# Fitting a minibinder to a leucine-rich repeat protein

Our starting design is an 83-residue minibinder that lays its first strand alongside a strand of its target, a leucine-rich repeat domain-containing protein from Brevibacillus laterosporus.

The target: MSDLKELESLSVTGFKVNQLPFLSPKLNNLTLEEGDLSDLSIIKHLELLQYLTVRHNKIKDISPIQSLRNLIFLDVSNNPLHTIDPVKEFSHLERLQLMNTTVTDITVLSSLSKLRFLDIRDTNVESVKSLSGLTELTILLANPKKLKDINVLNKKVTVAEDTNYINDGV

The starting binder: MPIDPDGPAPLDFGGLSLKIRATDEPNIVEVYMNPDLDIDEVERVLSKDPNYEFVVLSKEELEPSEENKDYPYKAVFELRPKQ

Binder residues L16, L18, I20 and A22 make backbone hydrogen bonds along target residues E8 to T13. The binder's helix rests against target L4 through V42, V45 and L46, while its N-terminal loop reaches target Y51, F73, F117 and T163.

All structures and binding effects here are computed and would need experimental confirmation. Each round mutates the parent sequence, the best design so far. Target residues are labelled as such; all others are the binder's.

## Round 1: M1S and I3L

What do M1S and I3L do to complex formation? They are predicted to leave it unaffected, so the parent stays. Neither residue at position 1 holds steady contact. L3 still touches target I166 but loses contact with target T163, including a backbone hydrogen bond, suggesting that this attachment is dispensable.

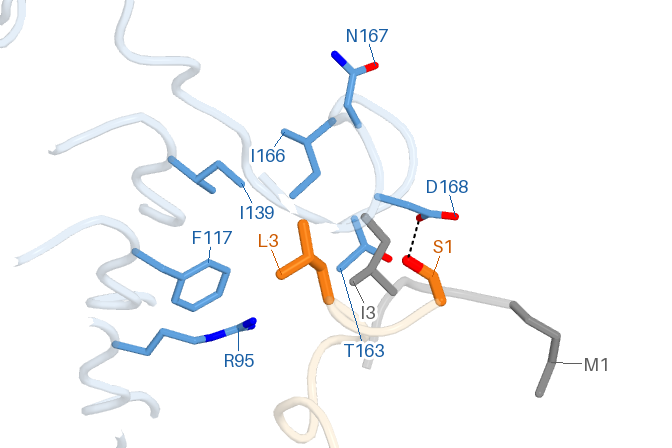
I3L and M1S near target T163 and I166, with old side chains gray, new ones orange and target residues blue. Throughout, dashed lines are the polar contacts of just the one model drawn; the text counts only contacts that most of the models share.

## Round 2: L18R and A22I

Should the L18R, A22I variant bind worse than the parent? Yes, it is predicted to, and we drop it. In the parent, L18 nestles against target L7 and L10, and A22 against target G14. The variant has no reliable placement. A charge among leucines or extra bulk at the strand's end could be responsible.

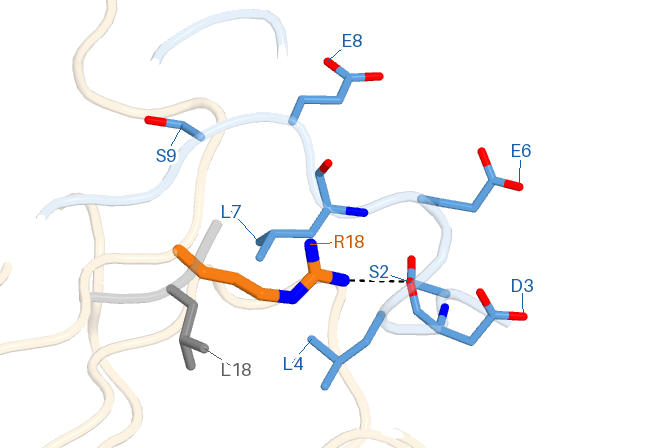
L18R with target L4, L7 and S9.

## Round 3: L18F and L79M

What happens if we go with L18F and L79M? Predicted binding gets weaker, and the parent stands. L79 only grazed target Q19, whereas L18 sat within the paired strand. The new pose is uncertain, but phenylalanine is hydrophobic too, so position 18 may care about shape. L79M cannot be ruled out.

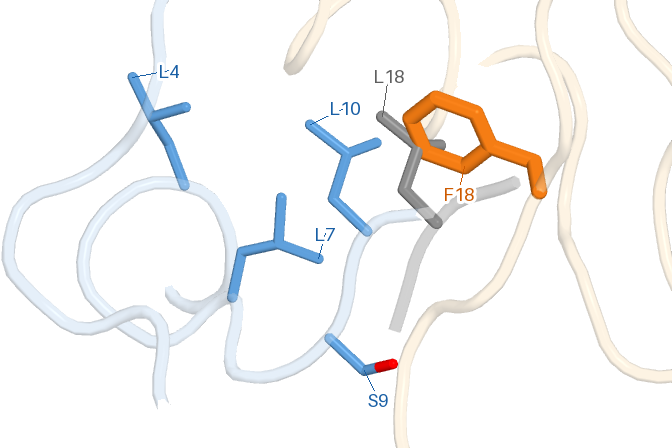
L18F with target L7, S9 and L10.

## Round 4: S17L, K19R and L46T

Is the S17L, K19R, L46T variant predicted to be the better binder? No, it is predicted worse and is set aside, with no dependable pose. Leucine cannot make S17's side-chain hydrogen bond to target S9, and threonine offers target L4 less hydrophobic surface than L46 did. K19R keeps the charge beside target S11. Any could contribute.

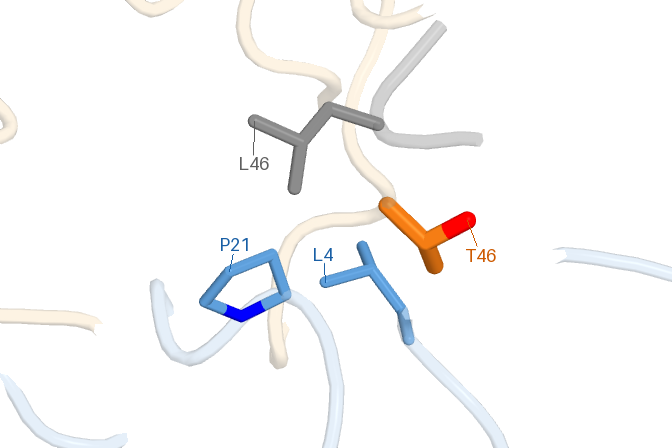
L46T near target L4 and P21, with the variant laid onto the earlier pose.

## Round 5: D6L, L16I and P35Q

True or false: D6L, L16I and P35Q strengthen binding. False; predicted binding is essentially unchanged, and the parent remains. I16 preserves the backbone pairing and contact with target L7, though not its packing against target E6. Position 6 moves from skimming target R55 to touching target T163, K48 meets target F22, and position 35 stays uninvolved.

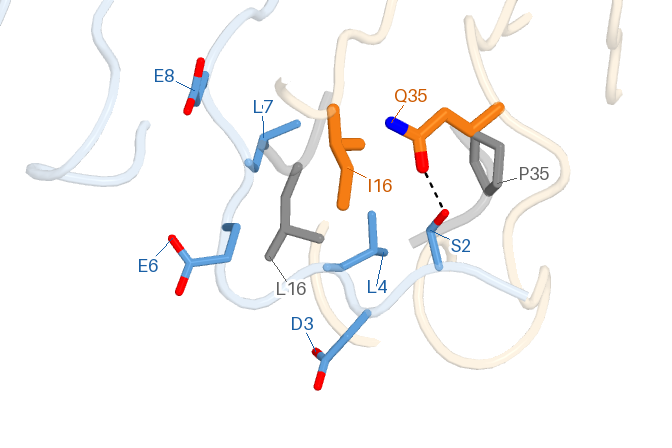
L16I and P35Q, with target E6, L7 and E8.

## Round 6: D49T

How does D49T affect complex formation? It is predicted to favour it, and this variant becomes the parent. D49 brushed target P21; T49 lightly touches target Q19, L20 and P21. Nearby, N51 and Y52 engage target N18, although V42 loses target L4. Removing a charge beside this partly hydrophobic loop plausibly lets the binder settle closer.

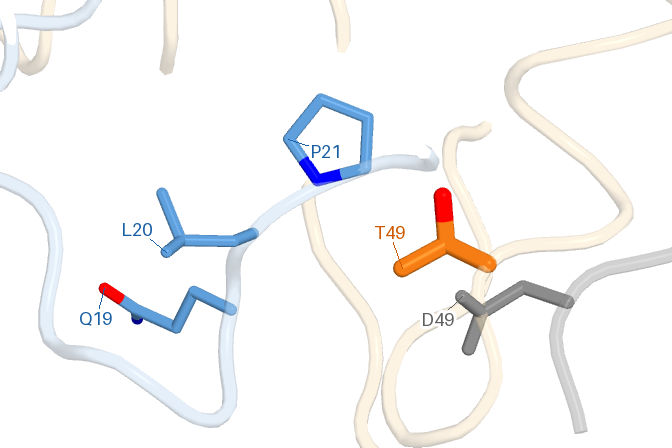
D49T with target Q19, L20 and P21.

## Round 7: D6L

Should D6L alone bind worse than the parent? No, it should bind comparably, so we leave the parent alone. Here D6 forms a salt bridge with target R121, while leucine merely grazes target R95. The bridge seems to add little, perhaps because exposed charges are already well served by water.

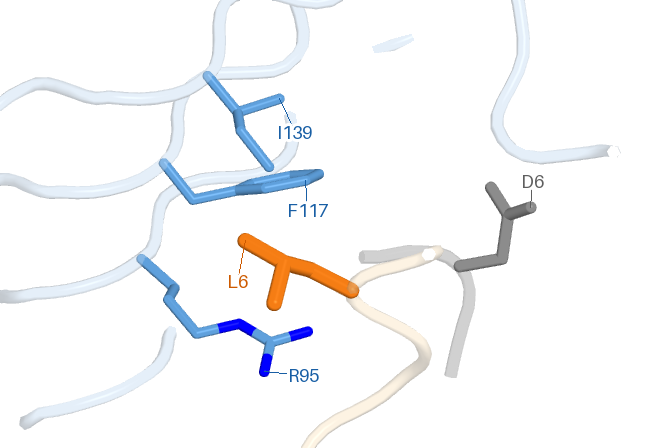
D6L near target R95 and F117, with the old binder laid onto the new pose.

## Round 8: E41D

What happens with E41D? Nothing much in the prediction, and it is not adopted. E41 sat close to the like charge of target D3. The shorter aspartate touches target M1 and S2 instead, while V42 and V45 pick up target L4 and D3. These tidier contacts bring no computed gain.

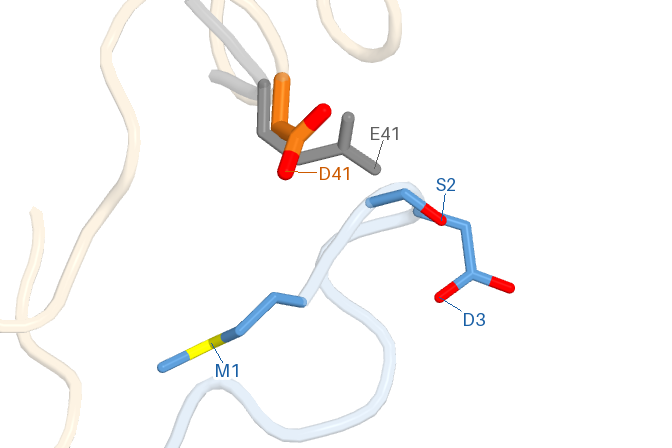
E41D with target M1, S2 and D3.

## Round 9: L11Y and L16I

Is the L11Y, L16I variant predicted to bind better? Yes, and both mutations carry forward. Y11 gives up leucine's contact with target S11. I16 keeps the pairing, touching target S2 and L7 instead of E6 and L7. N27 hydrogen-bonds to target Q19 and the helix gains contact with target L4, but the strand loses packing against target L10 and F15. This mixed exchange does not clearly explain the gain.

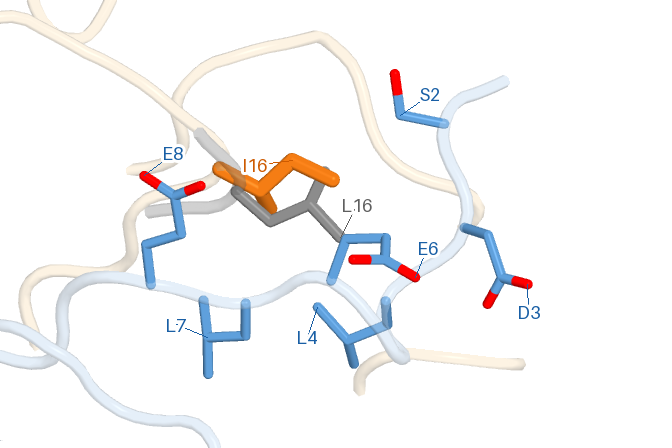
L16I with target S2, E6 and L7.

## Round 10: I20V, P35Q and E41D

True or false: I20V, P35Q and E41D strengthen binding. True, predicted binding improves, giving us a new parent. V20 keeps its backbone bonds and target V12, trading target L10 and P21 for F15, which A22 and V29 now also touch. D41 hydrogen-bonds to the backbone of target S2, I16 adds a backbone bond to target E6, and Q35 makes no lasting contact.

The smaller valine may make room for target F15. E41D alone was neutral earlier, but nothing isolates I20V, so the credit belongs to the combination.

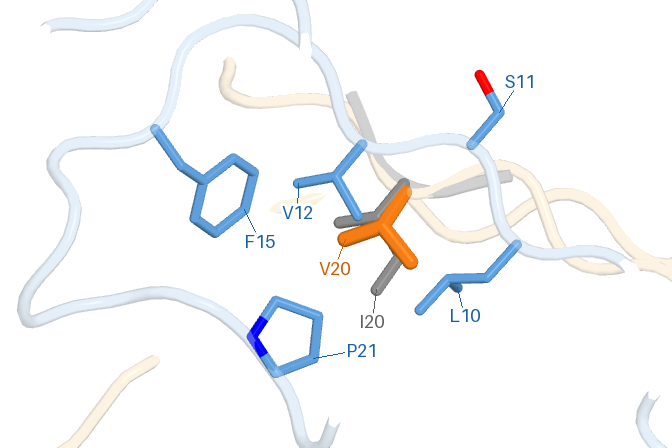
I20V with target L10, V12, F15 and P21.

## Round 11: D6Y, D41Y and Y52Q

What do D6Y, D41Y and Y52Q do to complex formation? They are predicted to disfavour it strongly, and are discarded. Y6, Y41 and Q52 find hydrogen bonds involving backbone, at target R55, K5 and Q19 respectively. However, positions 41 and 44 lose their bonds to target S2, position 52 leaves target N18, and F54 leaves target F15. The new bonds apparently cannot compensate.

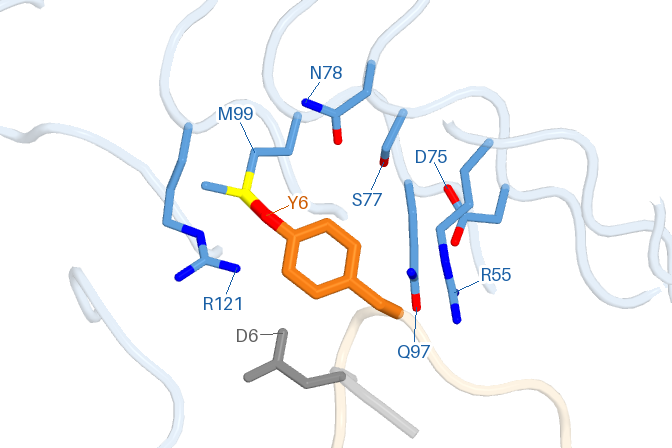
D6Y with target R55, Q97 and R121.

## Round 12: P2E

Should P2E bind worse than the parent? No, it should be much the same, and the parent is retained. P2 has no persistent contact and glutamate only skims target N167, so this position probably lies outside the working interface.

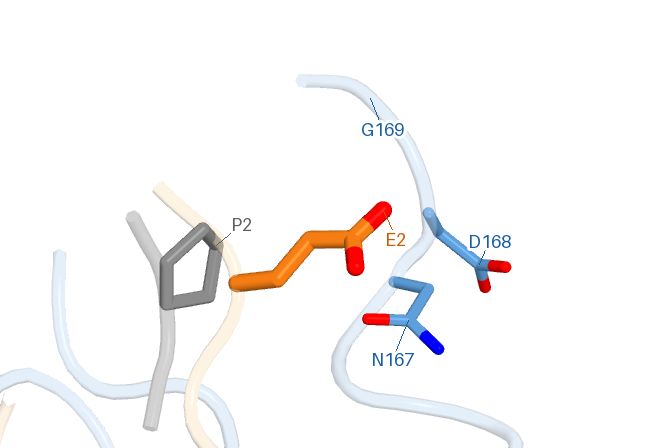
P2E with target N167, D168 and G169.

## Round 13: P2E and D6L

What happens if we combine P2E and D6L? Predicted binding is roughly unchanged, so neither is kept. E2 stays free, and position 6 swaps a faint contact with target R121 for packing against target F73. P5 gains target I166 but loses its backbone bond to target Q97. The loop seems to have several comparable resting places.

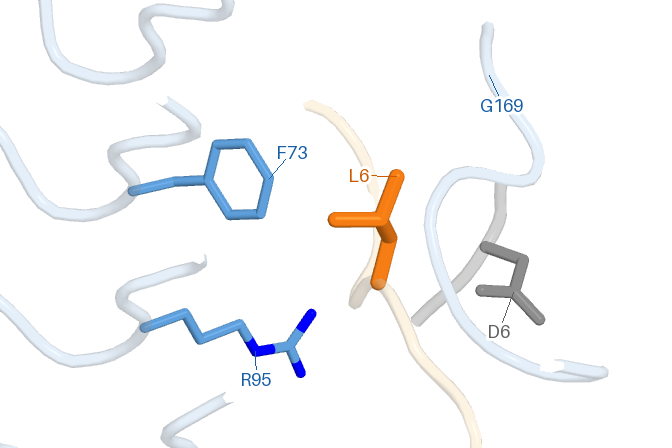
D6L near target F73 and R95, with the old binder laid onto the new pose.

## Round 14: I3M, L18G and V45I

Is the I3M, L18G, V45I variant predicted to bind better? No, far worse, and the parent holds. No trustworthy pose emerges. I3 had touched target R95, and V45 target D3 and L4. L18G is the likeliest suspect, though not isolated: glycine removes the side chain facing target L7 and tends to destabilize strands.

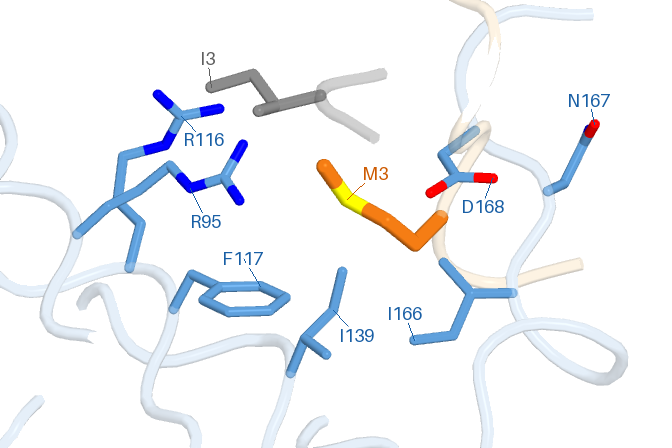
I3M near target R95, F117 and I166, with the variant laid onto the earlier pose.

## Round 15: P5L, A22Y and L46H

True or false: P5L, A22Y and L46H strengthen binding. False; predicted binding gets much weaker, and we keep none. L5 retains the bond to target Q97 but loses proline's packing against target F117, L141 and T163. H46 still touches target P21 but loses the backbone bond to target F22. Y22 adds contacts with target V12 and Q19, yet V20 and V29 lose target F15, possibly crowded out by the ring.

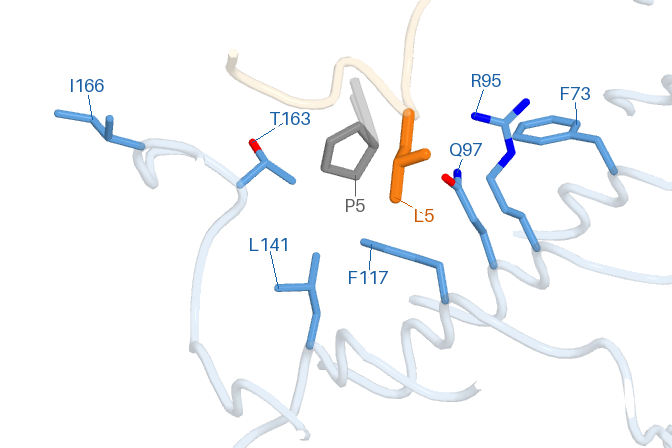
P5L with target Q97, F117, L141 and T163.

## Round 16: I16H, K19F and R44K

How do I16H, K19F and R44K affect complex formation? It is predicted to be strongly disfavoured, so the parent stays. H16 and F19 keep their predecessors' contacts with target E6 to S9 and S11. K44, however, loses arginine's bond to target S2 and only brushes target M1, while V20, A22 and V29 all lose target F15. Intact pairing appears insufficient without the surrounding packing.

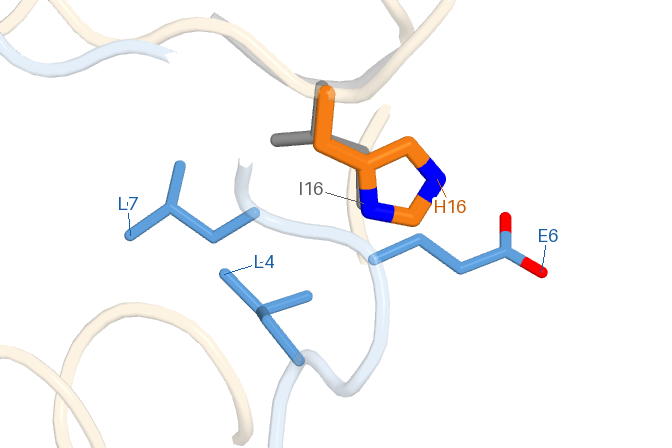
I16H with target L4, E6 and L7.

## Round 17: D4E and Y11L

Should the D4E, Y11L variant bind worse than the parent? No, it should bind similarly, and the parent is unchanged. Position 4 shifts a glancing contact from target R95 to Q97, and position 11 loses slight contacts with target S9 and N29. Tyrosine therefore looks inessential here.

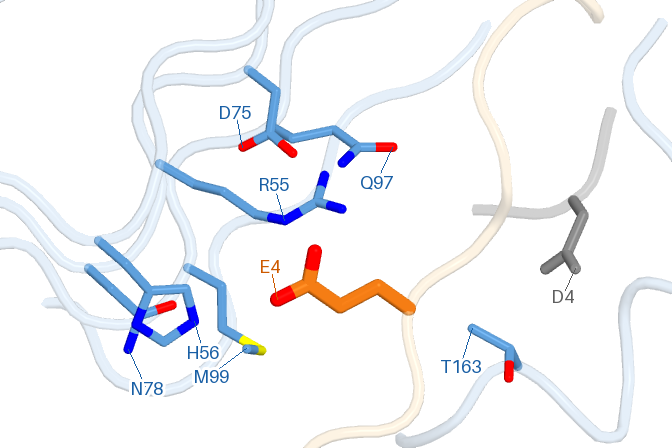
D4E near target R55 and Q97, with the old binder laid onto the new pose.

## What this target wants

The best design comes from round 10 and carries L11Y, L16I, I20V, P35Q, E41D and D49T. It is predicted to bind far better than the start, with a confidently modelled interface.

Its sequence: MPIDPDGPAPYDFGGISLKVRATDEPNIVEVYMNQDLDIDDVERVLSKTPNYEFVVLSKEELEPSEENKDYPYKAVFELRPKQ

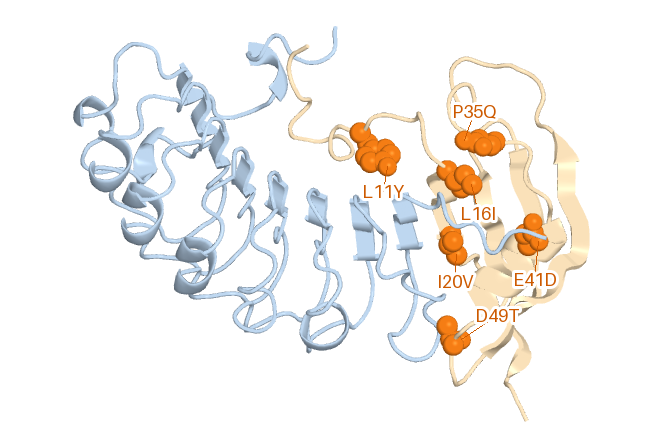
The final complex, with the target pale blue, the binder pale orange and side chains that differ from the start as orange spheres.

The predictions favour a binder strand paired with target E6 to T13, carrying aliphatic side chains: isoleucine or leucine at 16 and leucine at 18 against target L7, then small V20 and A22, which join V29 and F54 around target F15.

On either side, they favour D41 and R44 bonding to target S2, V42 and V45 against target L4, and L46 and uncharged T49 at target P21 and F22. Y52 covers target N18 and Q19, and P5 sits against target F117, L141 and T163. Positions 1 to 4, 6 and 11 look more forgiving.

Though the evidence comes from combined mutations, the predictions argue against arginine, phenylalanine or glycine at 18, bulk at 22, polar residues at 46, and changes that sacrifice the packing around target F15 or the bonds to target S2.